The starting design was an antibody Fv directed at a helix-turn-helix domain-containing protein from Kordiimonas sp.

Target sequence: MDNLKRTIGQRVKLLRSARHLSQEQLAEEIGRGISSISKLERGIMMPGIDTLVLLAGALNCSLDDFVRPLEDTAMKAKGRGERAHLDQEAWAVLANLDNVELKAVISTARAISDLHKSRS

Starting design: VH: QVQLVESGGGVVQPGRSLRLSCAASGFNIFYHVLHWVRQAPGKGLEWVALIKQDASEKYYADSVKGRFTISRDNSKNTVYLQVNTLRAEDTALYYCARQLLREDKPHVLILKYWGQGTLVTVSS VL: QSVLTQPPSVSAAPGQMVTISCSGSSSNFEKYYFSWYQHLPGTAPKLLIYDDNKRPSGIPDRFSGSKSGTSVTLGITGLQTGDEADYYCGTSDSSLNRAVFGGGTKLTVL

Backbone model:
Amino acid sequence: MDNLKRTIGQRVKLLRSARHLSQEQLAEEIGRGISSISKLERGIMMPGIDTLVLLAGALNCSLDDFVRPLEDTAMKAKGRGERAHLDQEAWAVLANLDNVELKAVISTARAISDLHKSRS
Amino acid sequence: QVQLVESGGGVVQPGRSLRLSCAASGFNIFYHVLHWVRQAPGKGLEWVALIKQDASEKYYADSVKGRFTISRDNSKNTVYLQVNTLRAEDTALYYCARQLLREDKPHVLILKYWGQGTLVTVSS
Amino acid sequence: QSVLTQPPSVSAAPGQMVTISCSGSSSNFEKYYFSWYQHLPGTAPKLLIYDDNKRPSGIPDRFSGSKSGTSVTLGITGLQTGDEADYYCGTSDSSLNRAVFGGGTKLTVL
């Protein structure tokens, strides 16, 4: 977990610096102490999920941006091809559905999944 | 750069409707609470409405409740204020403002980021 | 906290000090966090103070805030002609899911 604390701290510092924010300004944006931002960035403290969500809002990024190693961008580009495209398209379609519509889609997906399991 | 740009104001007759827009840039509205605040000529600032990150949580000043509807479209990074059944007293400069991020802190209002406003004039 | 009362106007000479009060009627006034806004004609309002007494980055330390009893106070020292503006206090009442501003105070620098 020391490696994870260090990764999160490095990503927060990188993202904050890219937006030209001081630690004081970031603390102001999310209602935390400057000392907490400093400890977090130095990898001394593990932030809670609540703090990570606030940071994502202030730094205009997603939660997974905080756990991705700095040198690991090649992994993201690794050929995910057609499956990655289909996953993205599915998320886009589902995001536009209301709760009734989404429940119907889930029911259909479960039926397909149950059929697949019965063949195994 | 955080920016908020309001649009959709204009001159309208009483009883008519307008849709005001607040286009955000430099941040994702998904994470934020947005407000509408207005200032009538010769008057002070008046809070109008807010919408939370959960778009179903919408709240209004008594003076506009039932006539105005706030909404958000996260895919367009835009907040709207539908202003219906307009009255002369609704004439004002309408500002959009973003509250600083506070988790579960009650009784707090911190509006650091504001647009320049869009003018609504209701005249007969 | 449904009403916040401010004096309609205050004035002082350049270089002097002024205070602007903002009073509420709630017995739970201490549980509310107040902000102050400067509003110059033709511009958007500007956050001066949050959480009763904290300055955002970029606000000079001649602006200060304090809270006592059922009142919060904005203090401005070393007055400049550019400080001539309208000043508003504001807070939120989470039990009523609403925000409220004071009526505003016009500062004249003579």

Numbering runs sequentially along each chain, and antibody residues are marked heavy or light. All structures and binding effects were calculated rather than measured.

In the starting model, CDR-H3 lay across target E28 to R32. Heavy L101 packed against target I30, L54, G57 and A58, while heavy R98, K112 and Y113 and light Y50 and S57 surrounded target E28 and E29. CDR-H1 reached target R19 and the stretch from A56 to C61. Each step was compared with the reference, the best design up to that point.

Heavy E103→D/P106→S produced tighter predicted binding and became the reference. In CDR-H3, the shorter aspartate kept the salt bridge to target R32 and stopped packing against target D50, though the two acids remained close. Less crowding of like charges may have helped, but heavy 106, which made no lasting contact, changed too.

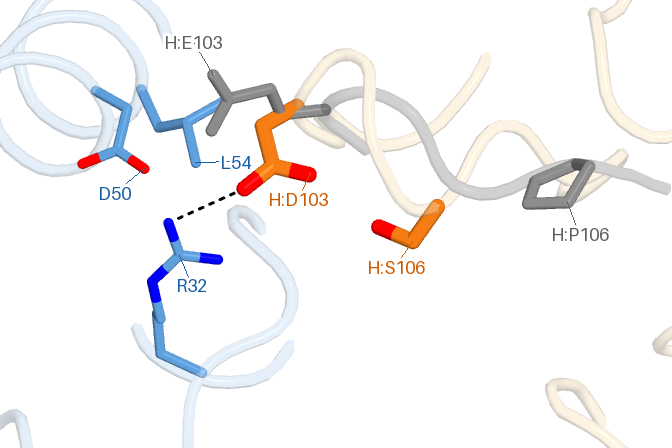
Heavy E103→D/P106→S near target R32, D50 and L54, with old side chains gray, new ones orange and target residues blue. Throughout, dashed lines are the polar contacts of just the one model drawn; the text counts only contacts that most of the models share.

The computed result of light R55→V/S92→A was improved binding, and both mutations were carried forward. Neither position, in CDR-L2 and CDR-L3 respectively, held a steady target contact before or after, so the contacts did not explain the gain.

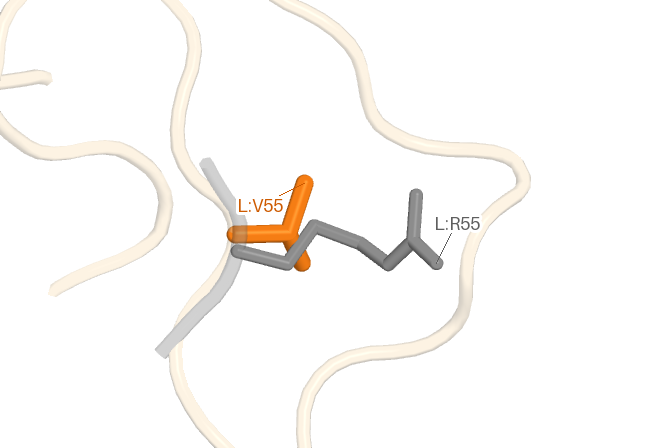
Light R55→V, with no target residue close enough to draw.

Heavy L101→M/D103→H with light Y50→D was predicted to hinder binding severely and was discarded. No reliable pose emerged. The mutations replaced the leucine on the target's hydrophobic patch and put an acid where the framework tyrosine had rested on target E28. Poorer packing and charge repulsion were both plausible causes.

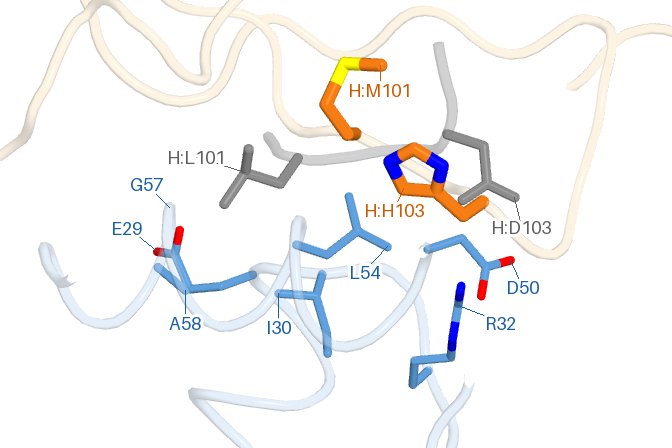
Heavy L101→M/D103→H laid onto the earlier pose, with target E29, I30, R32, D50 and L54.

In silico, heavy D104→P with light Y33→L/P56→A looked like an upgrade and became the reference. Only light 56 reached the target, grazing E28 as either residue. Elsewhere, light S57 gained a hydrogen bond to target E28 and heavy L101 gained packing on target E29, while heavy K112 traded its E29 salt bridge for packing on E28. This suggested an indirect adjustment of the loops.

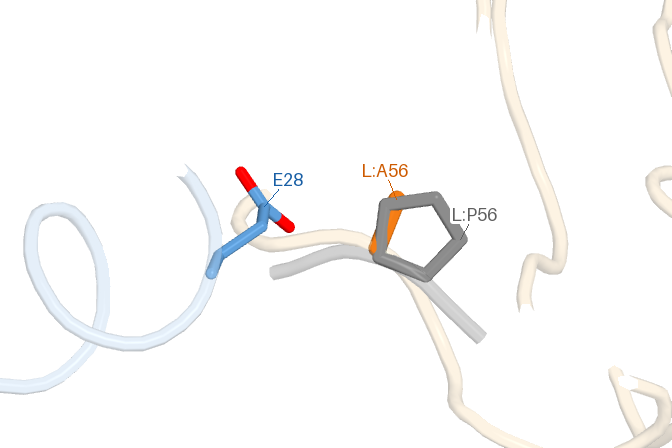
Light P56→A beside target E28.

Heavy L100→R/L101→R appeared to impair modelled binding greatly, gave no dependable pose and was dropped. The leucines had packed against target E28 and E29 and the neighbouring hydrophobic patch. Although arginine might seem to suit the glutamates, at heavy 101 it probably forced a bulky charge onto a nonpolar surface.

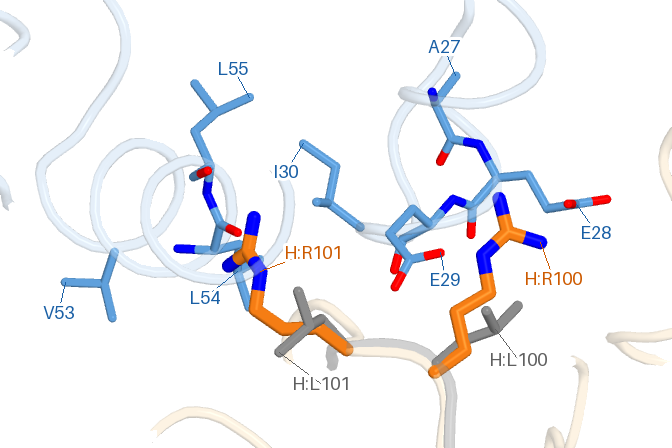
Heavy L100→R/L101→R laid onto the earlier pose, with target E28, E29, I30 and L54.

With heavy L109→I and light Y32→S, predicted affinity stayed about level, and the reference stood. Both loop positions lacked steady target contacts throughout. Heavy Y31 shifted its packing from target A56 to N60 without evident benefit.

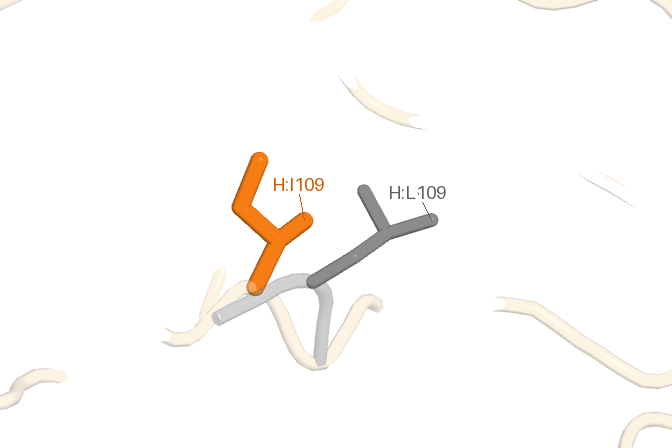
Heavy L109→I, with no target residue within drawing range.

Heavy R98→P/L101→A with light Y50→K produced far looser predicted binding and was rejected. The variant could not be placed with confidence. Proline removed the charge that had paired with target E29, and alanine offered little to cover the hydrophobic patch. Lysine in place of the tyrosine on target E28 evidently did not compensate.

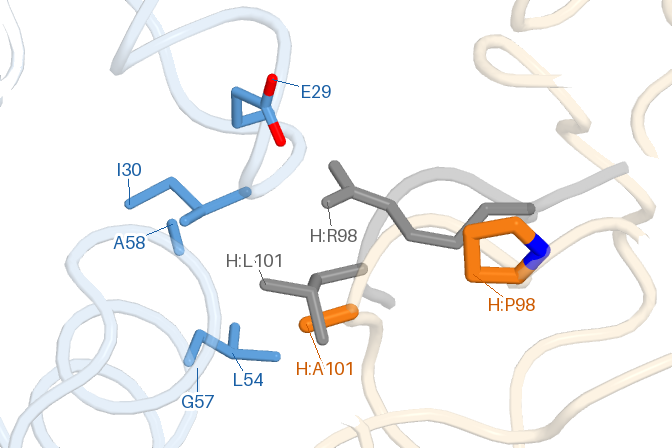
Heavy R98→P/L101→A with target E29, I30, L54, G57 and A58.

Heavy H107→N with light A99→M left computed binding essentially unaffected and was not kept. Neither CDR3 position engaged the target before or after. Packing of heavy Y31 on target A56 and of heavy L101 on target E29 lapsed, apparently at little cost.

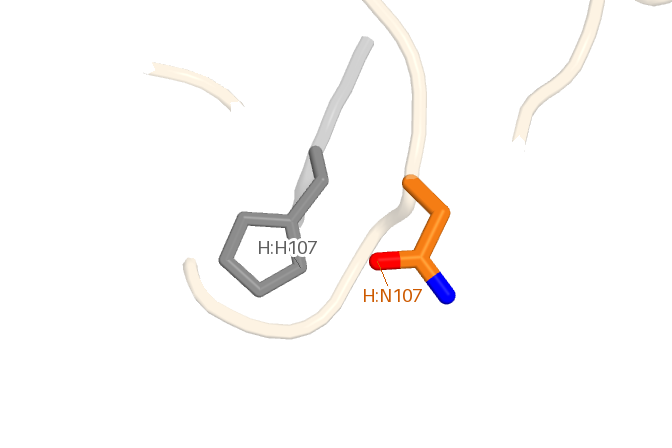
Heavy H107→N, with no target residue near enough to show.

Heavy G26→S/Y31→H/L100→F with light V55→Y was predicted to hinder binding strongly and was set aside. Histidine at heavy 31 still packed on target G57 but lost the tyrosine's contact with A56 and its hydrogen bond to the C61 backbone. Heavy 26 lost a faint contact with target R19, and light 55 still only brushed E28. Heavy F100 covered target E28 and E29 as leucine had, yet heavy L101, K112 and Y113 each lost a contact with those glutamates. The damage may therefore have been spread across both heavy loops.

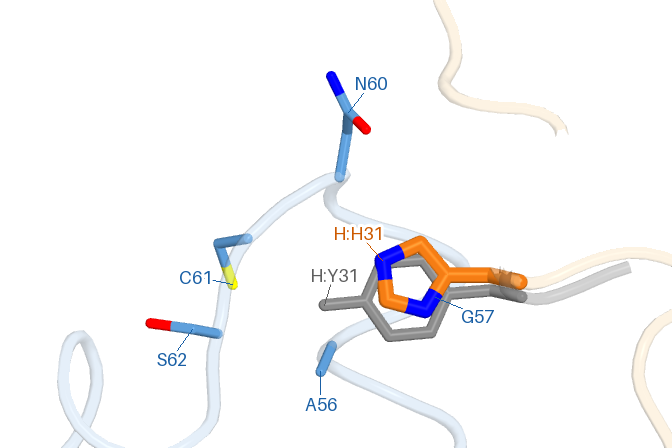
Heavy Y31→H with target A56, G57, N60 and C61.

Heavy N28→D/D103→L looked like a wash in the calculations, leaving the reference unchanged. Heavy D28 made a backbone hydrogen bond to target N60, which the asparagine had only grazed, and heavy L103 packed on target D50 and L54. These gains may have been offset, since heavy L101 left target L54, heavy Y31 left target A56 and heavy H32 lost its hydrogen bond to the target G57 backbone.

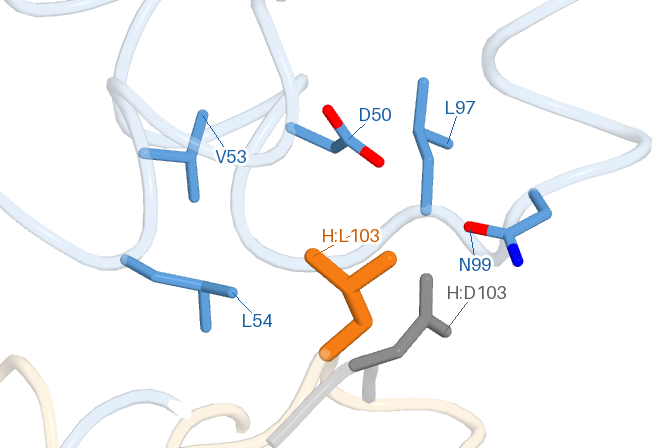
Heavy D103→L, with the old binder laid onto the new pose near target D50, V53 and L54.

Heavy F30→P/L109→I with light D52→N/R98→A appeared to improve modelled binding and became the reference. None of these positions contacted the target steadily. However, heavy N28 now hydrogen-bonded to target N60, and both it and heavy Y31 packed there. Heavy Y31 gave up target A56 and C61, and heavy Y113 lost its hydrogen bond to target E29. Proline may have reshaped CDR-H1, though its effect was not isolated.

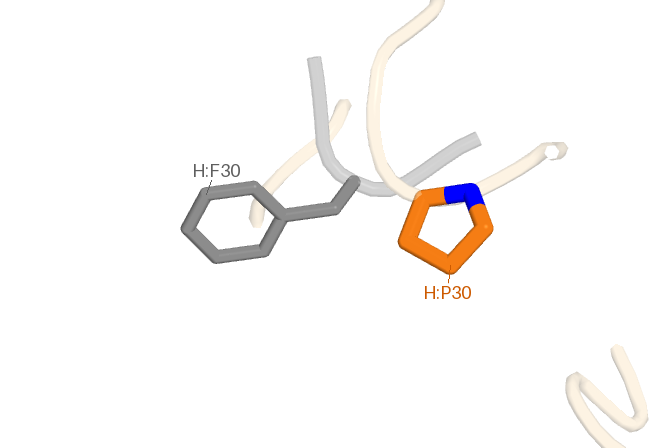
Heavy F30→P, with no target residue close enough to appear.

With heavy R98→D/L101→H/Y113→F, predicted affinity fell far below the reference, which was retained. Aspartate abolished the salt bridge to target E29. Histidine kept the backbone hydrogen bond to E29 and added one to the target G57 backbone, but no longer packed on L54. Heavy 113 remained marginal, while heavy N28, H32 and D103 lost polar contacts. Charge reversal and a more polar residue on the hydrophobic patch probably both contributed.

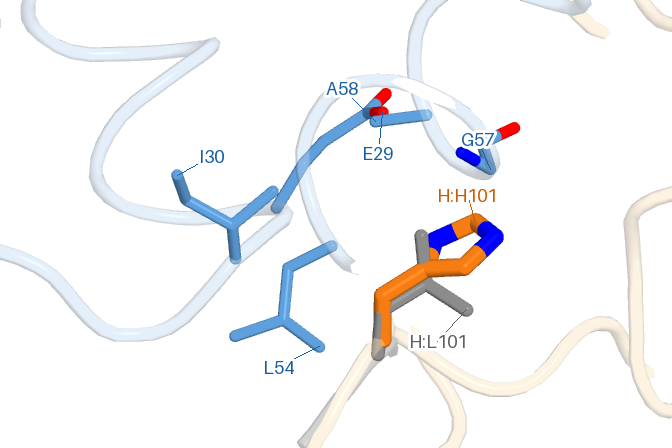
Heavy L101→H with target E29, I30, L54, G57 and A58.

Heavy L101→I with light Y50→R produced looser predicted binding and was not adopted. Arginine added a salt bridge to target E28, but isoleucine lost the packing on target I30. CDR-H1 also lost contacts with target G57 and N60. Branching nearer the backbone may have fitted the patch less well, although the arginine could have shared responsibility.

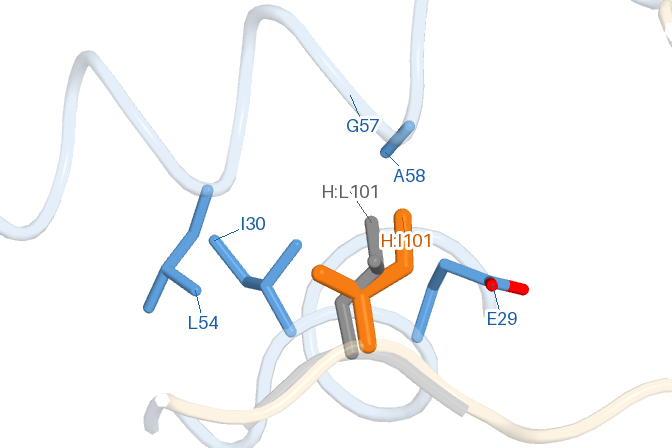
Heavy L101→I with target E29, I30, L54, G57 and A58.

The computed result of heavy Y31→R/R102→E was much poorer binding, and the pair was discarded. No trustworthy pose was found. The tyrosine had packed on target G57 and N60, and heavy R102 had hydrogen-bonded to the backbone of target E28 and E29 while resting on G31. A glutamate side chain cannot donate such bonds and was probably repelled by this acidic stretch.

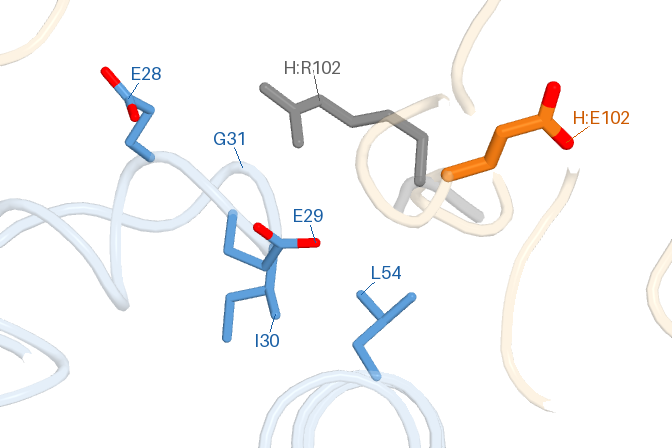
Heavy R102→E laid onto the earlier pose, with target E28, E29, I30 and G31.

Heavy G26→D/N28→L/L100→H was predicted to hinder binding greatly and was rejected. Heavy 26 exchanged its backbone hydrogen bond to target R19 for a glancing contact with N96. Heavy L28 still packed on target N60 and D98 but lost the hydrogen bonds to N60 and N99. Heavy H100 gained a hydrogen bond to target E28 as light S57 lost one. The missing polar anchors in CDR-H1 were a likely cause.

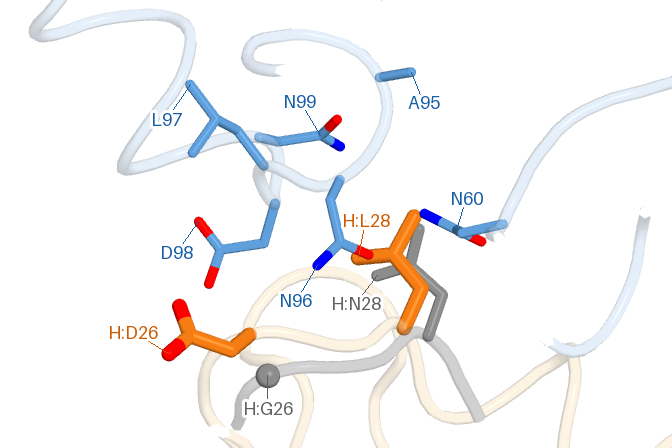
Heavy G26→D/N28→L with target N60, N96, D98 and N99.

The best design overall carried heavy F30→P/E103→D/D104→P/P106→S/L109→I and light Y33→L/D52→N/R55→V/P56→A/S92→A/R98→A. It had a confidently modelled interface and was predicted to bind far better than the start.

Final design: VH: QVQLVESGGGVVQPGRSLRLSCAASGFNIPYHVLHWVRQAPGKGLEWVALIKQDASEKYYADSVKGRFTISRDNSKNTVYLQVNTLRAEDTALYYCARQLLRDPKSHVIILKYWGQGTLVTVSS VL: QSVLTQPPSVSAAPGQMVTISCSGSSSNFEKYLFSWYQHLPGTAPKLLIYDNNKVASGIPDRFSGSKSGTSVTLGITGLQTGDEADYYCGTADSSLNAAVFGGGTKLTVL

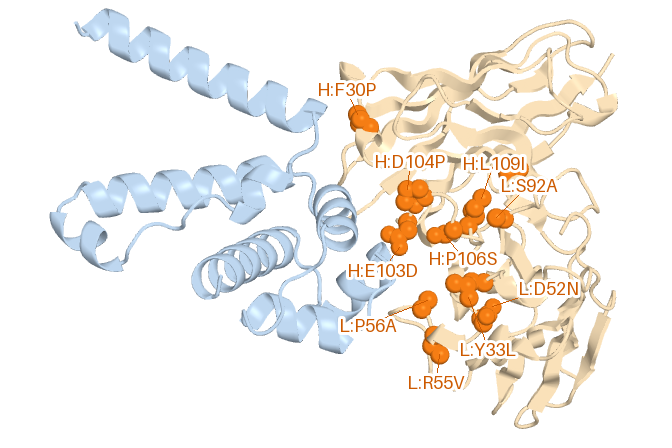
The final complex, with the target pale blue, the binder pale orange and side chains differing from the start as orange spheres.

Because mutations always came in groups, preferences at single positions remained inferences. The predictions favored leucine at heavy 101, covering target I30, L54, G57 and A58 with its backbone bonded to E29. Around target E28 and E29, they favored basic residues at heavy 98, 102 and 112, leucine at heavy 100, tyrosine at light 50 and serine at light 57. In CDR-H1, they favored glycine at heavy 26 by target R19, a polar residue such as asparagine at heavy 28 by target N60 and N99, and heavy Y31 and H32 against target G57. Heavy 103 was more permissive, accepting aspartate by target R32 or, in one combination, leucine.

The predictions disfavored acids facing the target glutamates, loss of hydrogen bonding in CDR-H1, and every tested combination that replaced heavy L100, heavy L101 or light Y50. They favored preserving this core and varying the loop positions around it, where most of the retained mutations lay.